# Mutations in a minibinder against a CinA C-terminal domain-containing protein

The target is a CinA C-terminal domain-containing protein from an unclassified Porphyromonas.

Target sequence: MEELIERIHTLCLKTKLTLATAESCTGGRLASLLTSISGASNVFRSGVIAYSADCKTSLLGVSADLITKHTVVSSEVAEAMACGVTQLIKADIGLATTGIAGPTGGTKQTPVGSVWIALNYREKTSSRLLHLSGNRAEIIEQTCHELLTELRQMLQTLADE

Starting minibinder sequence: RDDDGRIVDTQIFRYRIGRREFTLIVDTYENGRVVMELRYRDRDGEEVAEPVRINRDTFVVTIDGRTFRIRANNPRQMFERLVDRLR

In silico complex, binder last:
């Protein structure tokens, strides 16, 4: 984890790109990891913990109709959270997490460990459905690790242009 | 499907070009098979879903009747190169 955070920090400095986070199930852990390094304020601008569905709308502008149609554990809501935080914070890259960390709250269709992660950079948005195992803390940590790995890959591509 | 097992990974890449939006959906199955689909609205405004085929390192997709052949190492790189061609 420490090496991954250091690499992201270095790549953000090289590309002159800033980050914002929109967290649900990770509860602030993603922002905590991104700020665990000295000089993080040069790269990380801010984060929002939009834990309830209505707060996703009020804080991040996620459409209430989108939440009703797709539920909060969906690619559509995760992507809207990432785009919303990018616009709100005026960062270059928005990161989002929404899902079921457990041990309760799962359904047959969205069992515990179902987590959508999303990235937004300008006109580009990507998302991924994770199928995670473990206790609540392990699911949260794995979510952060997968999203930060995707971020590093995107930053590496941008750095090589 | 039945022969491929369950989907074990889904990635979605989305790009907006003016008023148009293109979405690449990448599903990986238990047996390692990767199925890719490009979704967009055609010139008549109809929702279209086109398969993206892979031959070695070349991805092949038809958009609005035109065939695109994209050399890439992975679906993310392919999609980025495709959208550059669509600008």
């Amino acid at each position: 984890m420490e090496e991954l955070i250091e690499r992201i920090h270095t790549l953000c400095l090289k590309t002159k790109l800033t980050l914002a986070t929109a967290e649900s199930c990770t509860g602030g852990r993603l922002a905590s990891l991104l700020t665990s390094i000295s000089g993080a304020s040069n790269v990380f601008r801010s984060g929002v913990i939009a834990y309830s569905a209505d707060c996703k709308t009020s804080l991040l502008g996620v459409s209430a109709d989108l939440i009703t149609k797709h539920t909060v554990v969906s690619s559509e809501v995760a992507e809207a959270m990432a785009c919303g935080v990018t616009q709100l914070i005026k960062a270059d890259i928005g990161l989002a997490t929404t899902g079921i960390a457990g041990p309760t709250g799962g359904t047959k269709q969205t069992p515990v460990g179902s987590v959508w992660i999303a990235l937004n950079y300008r006109e580009k948005t990507s998302s991924r459905l994770l199928h995670l195992s473990g206790n609540r803390a392990e699911i949260i940590e794995q979510t952060c690790h997968e999203l930060l790995t995707e971020l590093r890959q995107m930053l590496q591509t941008l750095a090589d242009e | 499907r039945d022969d491929d097992g369950r989907i074990v990974d889904t990635q979605i890449f989305r790009y907006r070009i003016g008023r148009r939006e293109f979405t690449l959906i990448v599903d990986t199955y238990e047996n390692g098979r990767v199925v890719m689909e490009l979704r967009y609205r055609d010139r008549d405004g109809e929702e279209v879903a086109e398969p993206v085929r892979i031959n070695r390192d070349t991805f092949v997709v038809t958009i609005d009747g035109r065939t695109f052949r994209i050399r890439a190492n992975n679906p993310r790189q392919m999609f980025e190169r495709l959208v550059d061609r669509l600008r």

All structures and binding outcomes here are computed, not measured.

## Trial 1: Ile12Gly

Ile12, in the binder's first strand, packs against target Trp116 and makes a backbone hydrogen bond with target Ser127. The Ile12Gly variant is predicted to bind far worse than the starting design, which remains the running best. The backbone bond survives and binder Gln11 gains a hydrogen bond to target Arg128, but the Trp116 contact disappears. Glycine probably both uncovers the aromatic ring and loosens the strand.

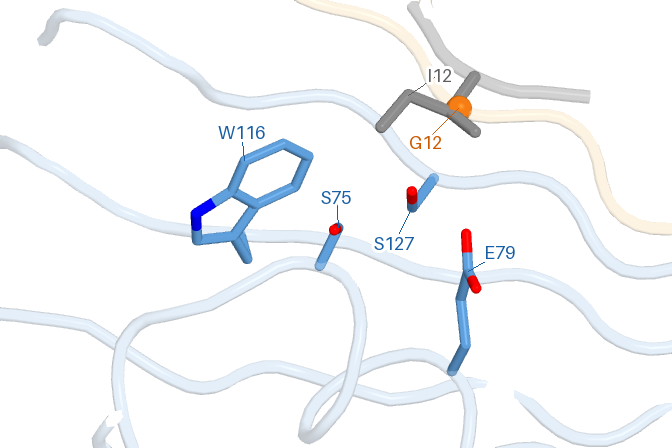
Ile12Gly near target Trp116 and Ser127, with the old side chain gray, the new one orange and target residues blue. Dashes in these pictures mark polar contacts in a single prediction; the discussion ignores those that don't recur across predictions.

## Trial 2: Val8Asp

Binder Val8, in the same strand, only grazes target His131. Modelling places Val8Asp below the running best, and it is dropped. Aspartate keeps that faint contact, so the interface offers no explanation, although aspartate generally suits strands less well than valine.

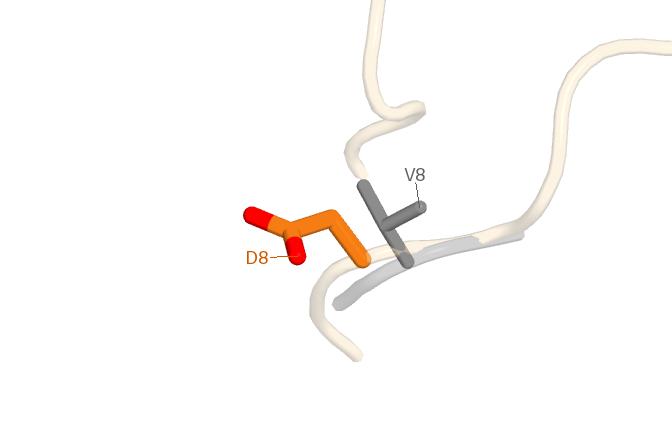
Val8Asp, with no target residue close enough to be drawn.

## Trial 3: Arg14Asn

Binder Arg14 forms a salt bridge with target Glu79 and meets target Thr125 through packing and a backbone hydrogen bond. With Arg14Asn, predicted affinity is essentially unchanged, and arginine stays. Asparagine retains both Thr125 contacts and hydrogen-bonds to Glu79, while binder Glu80 gains a salt bridge with target Lys124. A neutral hydrogen-bond donor apparently suffices here.

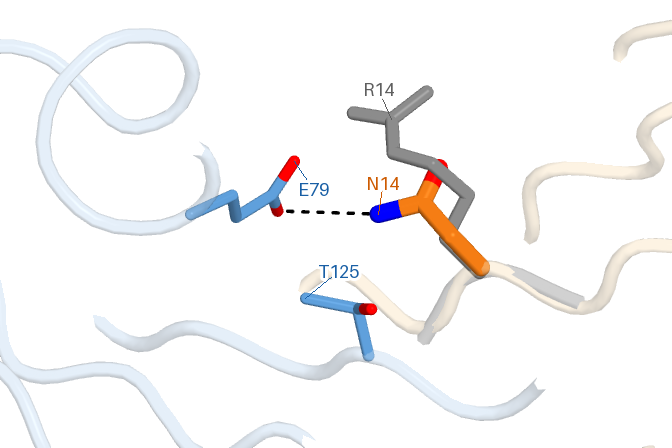
Arg14Asn with target Glu79 and Thr125.

## Trial 4: Ile17Asp and Gln77Arg

Neither Ile17, in a binder loop, nor Gln77, in the binder's helix, has a lasting contact with the target. The pair is predicted to enhance affinity and becomes the running best. Asp17 brushes target Glu123 and Arg77 brushes target Thr157, while binder Tyr15 stops packing against target Lys124. These contacts explain little. Arginine may complement the target's acidic C-terminus, but neither mutation can be credited alone.

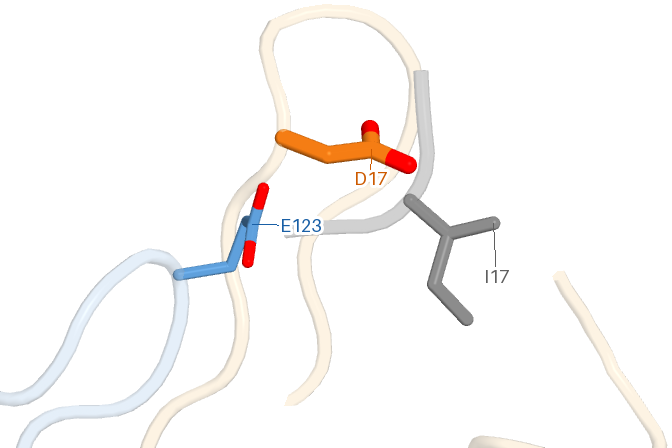
Ile17Asp near target Glu123, with the old binder laid onto the new pose.

## Trial 5: Ile7Val and Arg14Ile

Binder Ile7, in a loop, lightly contacts target His131, while Arg14 engages target Glu79 and Thr125. The double variant looks like a far worse binder in prediction and is discarded. No reliable bound arrangement emerges. Unlike arginine or asparagine, isoleucine has no side-chain donor for Glu79, a plausible cause, though Ile7Val may contribute.

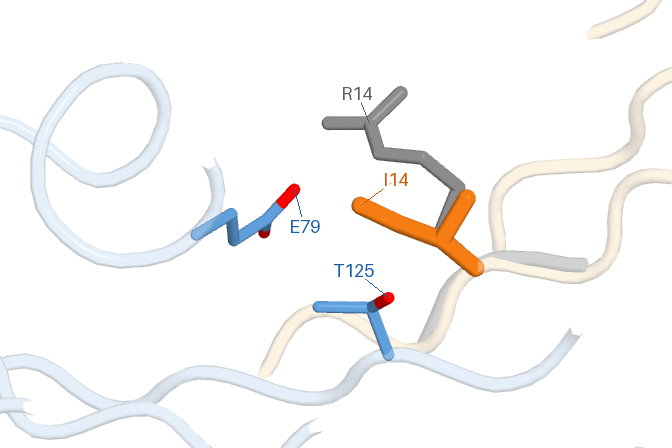
Arg14Ile laid onto the earlier design's pose, with target Glu79 and Thr125.

## Trial 6: Thr10Met

Thr10, in the binder's first strand, rests against target Trp116 and shares a backbone hydrogen bond with target Leu129. Modelling places Thr10Met far below the running best, which is kept. The variant cannot be positioned with confidence. Perhaps long, flexible methionine crowds Trp116 or supports the strand less well than β-branched threonine.

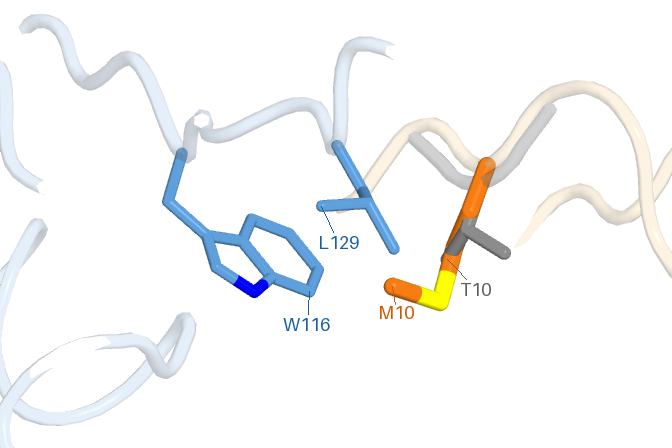
Thr10Met laid onto the earlier design's pose, with target Trp116 and Leu129.

## Trial 7: Gln11Gly and Ile12Leu

In the running best, Gln11 packs against target Arg128 and hydrogen-bonds to target Glu150, while Ile12 contacts target Trp116 and Ser127. With both mutations, much predicted affinity is lost, and neither is kept. Leu12 preserves isoleucine's contacts, but Gly11 merely skims Ser127 and Arg128, and binder Thr10 loses its Trp116 packing. A strand loosened by glycine is the likelier cause, although leucine is not tested alone.

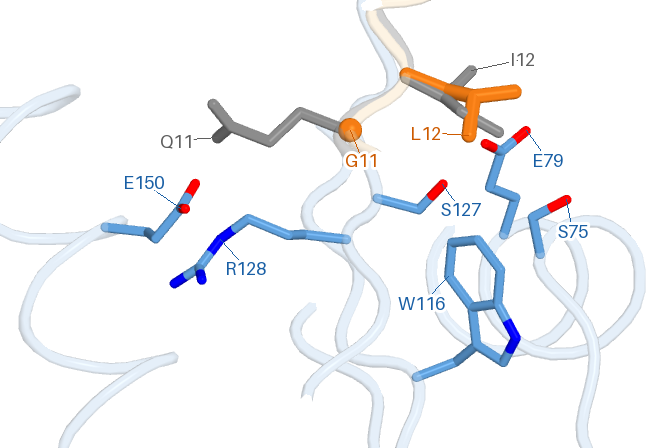
Gln11Gly and Ile12Leu near target Trp116, Ser127, Arg128 and Glu150.

## Trial 8: Ile12Val

This mutation shortens the binder side chain lying against target Trp116 by one carbon. It is predicted to be affinity-neutral, and isoleucine stays. Valine maintains that packing and the backbone bond to target Ser127. Set beside Ile12Gly, this suggests that a branched hydrophobic side chain matters more than its exact length.

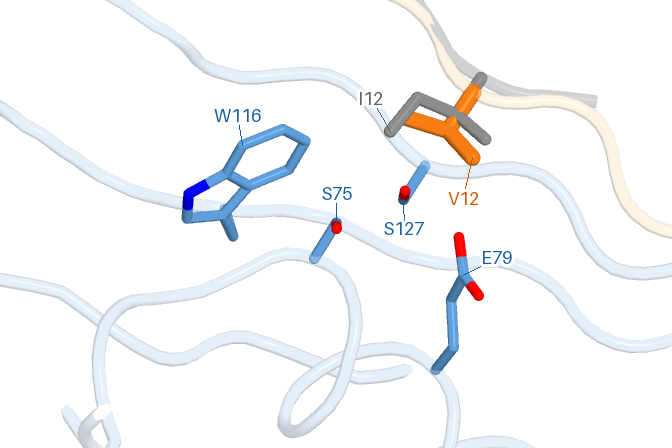
Ile12Val near target Trp116 and Ser127.

## Trial 9: Arg14Glu

Here the charge is reversed on binder Arg14, the salt-bridge partner of target Glu79 and strand neighbor of target Thr125. The variant is expected to bind far worse than the running best and is set aside. No dependable complex is modelled. Repulsion from Glu79 is the likely reason, consistent with the tolerance for neutral asparagine.

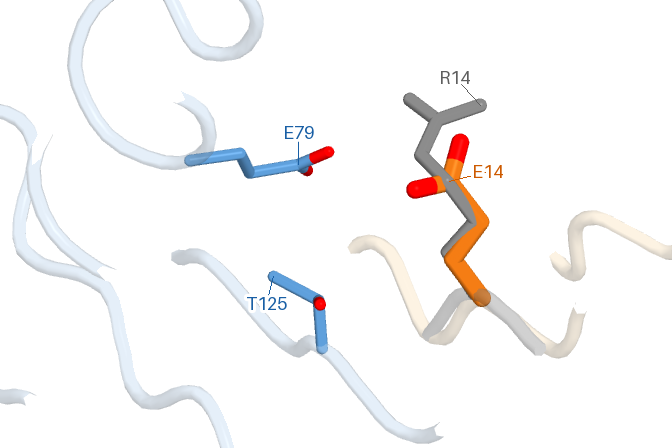
Arg14Glu laid onto the earlier design's pose, with target Glu79 and Thr125.

## Trial 10: Glu80Tyr

Glu80, in the binder's helix, lies close to the like-charged target Glu161. Modelling places Glu80Tyr above the running best, which it replaces. Tyrosine packs against target Lys124, Met154, Thr157 and Leu158. Binder Arg77 now packs against Thr157 and Asp160, and Arg14 against Glu79, although Thr10 loses its Trp116 packing. The gain probably comes from removing a repulsion while covering a largely nonpolar patch with an aromatic ring.

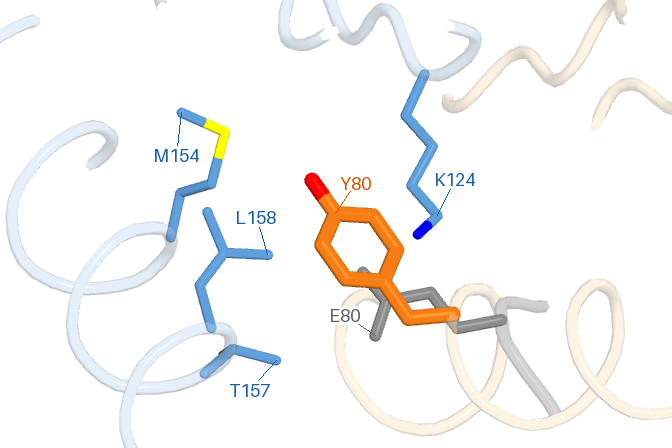
Glu80Tyr with target Lys124, Met154, Thr157 and Leu158.

## Trial 11: Gln11Met and Ile54Leu

Binder Gln11 contacts target Arg128 and Glu150, whereas Ile54, in the fifth strand, has no stable target contact. Predicted affinity is neither gained nor lost, and the running best stands. Leu54 remains off the interface, and Met11 keeps the Arg128 packing without the Glu150 hydrogen bond. That bond therefore seems dispensable when a long side chain remains.

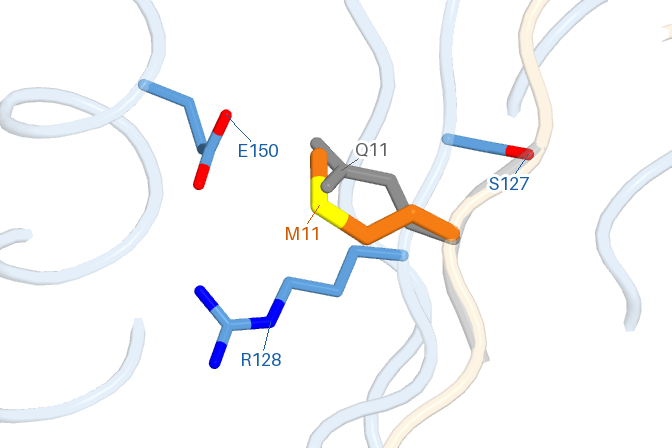
Gln11Met with target Ser127, Arg128 and Glu150.

## Trial 12: Tyr15Lys and Arg81Asn

Tyr15, in the binder's first strand, packs against target Glu123, and Arg81, in its helix, forms a salt bridge with target Glu161. The pair is predicted to reduce affinity sharply and is not kept. Lys15 retains the packing and adds a salt bridge with Glu123, but Asn81 disengages, and binder Arg77 loses its Asp160 packing and Glu161 bridge. A weaker hold on the target's acidic end may outweigh the new ion pair, though losing the aromatic ring could also matter.

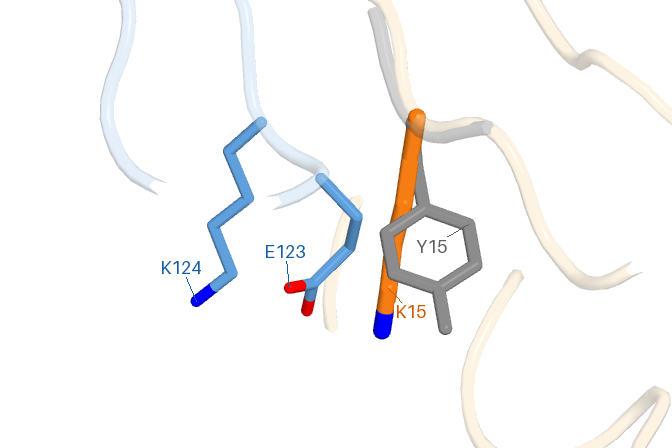
Tyr15Lys with target Glu123 and Lys124.

## Trial 13: Arg77Gln and Tyr80Glu

Binder Arg77 packs against target Thr157 and Asp160 and forms salt bridges with Asp160 and Glu161, while Tyr80 covers target Lys124, Met154, Thr157 and Leu158. Restoring both starting residues gives a worse predicted binder, so the running best is retained. Gln77 makes no lasting contact, and Glu80 packs only against Lys124 while again lying near Glu161. Binder Arg76 loses its Met154 packing, Arg81 its Glu161 bridge and Arg14 its Glu79 packing. The two positions together appear to support their neighbors' contacts.

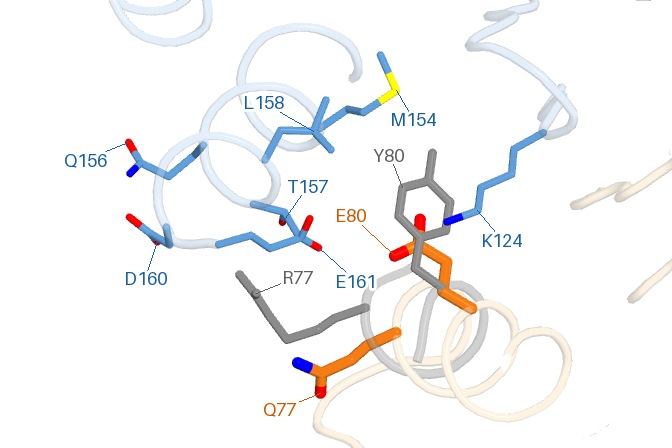
Arg77Gln and Tyr80Glu near target Lys124, Met154, Thr157, Leu158, Asp160 and Glu161.

## Trial 14: Asp2His and Asp42Asn

Binder Asp2, in a loop, and Asp42, in the third strand, both lack persistent target contacts. Modelling places the variant level with the running best, and it is not adopted. Neither new residue engages the target, which probably explains the indifference, although binder Arg77 loses its packing against target Asp160.

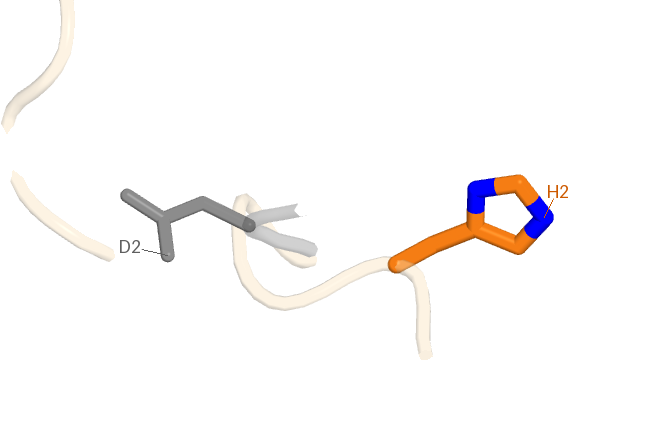
Asp2His, with the old binder laid onto the new pose and no target residue close enough to be drawn.

## Trial 15: Arg77Gly and Tyr80Phe

These mutations remove the binder side chain that bridges to target Asp160 and Glu161, and the hydroxyl from the ring covering Lys124, Met154, Thr157 and Leu158. Predicted affinity falls, and the running best stays. Gly77 loses hold of the target, Phe80 packs only against Lys124, and binder Arg81 loses its Glu161 bridge. Glycine may destabilize the helix as well as removing a charge, so the hydroxyl's own role remains unresolved.

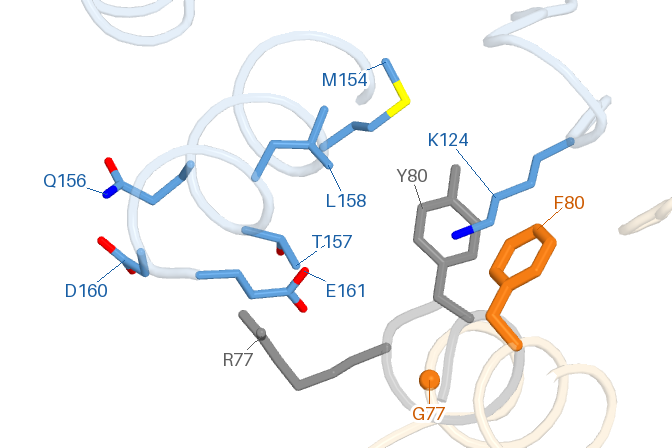
Arg77Gly and Tyr80Phe near target Lys124, Met154, Thr157, Leu158, Asp160 and Glu161.

## What this target wants from a binder

The best design overall carries Ile17Asp, Gln77Arg and Glu80Tyr, and is predicted to bind far better than the starting design, with a confidently modelled interface.

Final sequence: RDDDGRIVDTQIFRYRDGRREFTLIVDTYENGRVVMELRYRDRDGEEVAEPVRINRDTFVVTIDGRTFRIRANNPRRMFYRLVDRLR

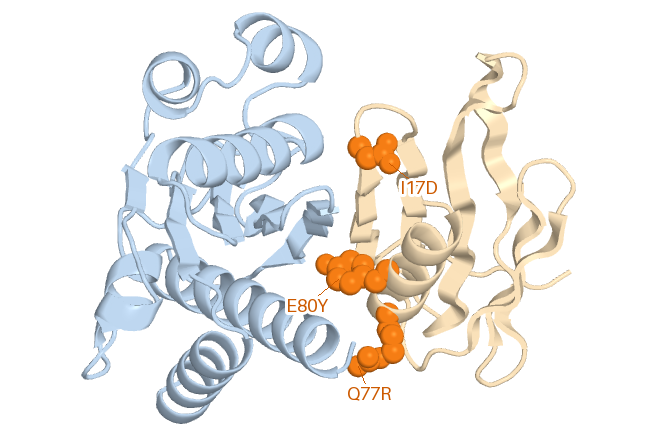
The whole final complex, with the target pale blue, the binder pale orange and side chains that differ from the start as orange spheres.

The predictions favor a binder strand paired with target residues 123 to 129 through backbone hydrogen bonds from positions 10, 12, 14 and 16. They favor threonine over methionine at 10, a long side chain at 11 against target Arg128, isoleucine or valine at 12 against Trp116, and arginine or asparagine at 14 facing Glu79. Binder Asp9, Phe13 and Tyr15 add contacts with Arg128, Ser126 and Glu123, though none is tested alone.

On the binder's helix, they favor tyrosine at 80 over the target's Met154 and Leu158 patch, flanked by arginines at 76, 77 and 81 that meet target Glu150, Asp160 and Glu161. They disfavor acidic residues at 8, 14 and 80, glycine at 12, and combinations that put glycine at 11 or strip the helix of Arg77 or Arg81.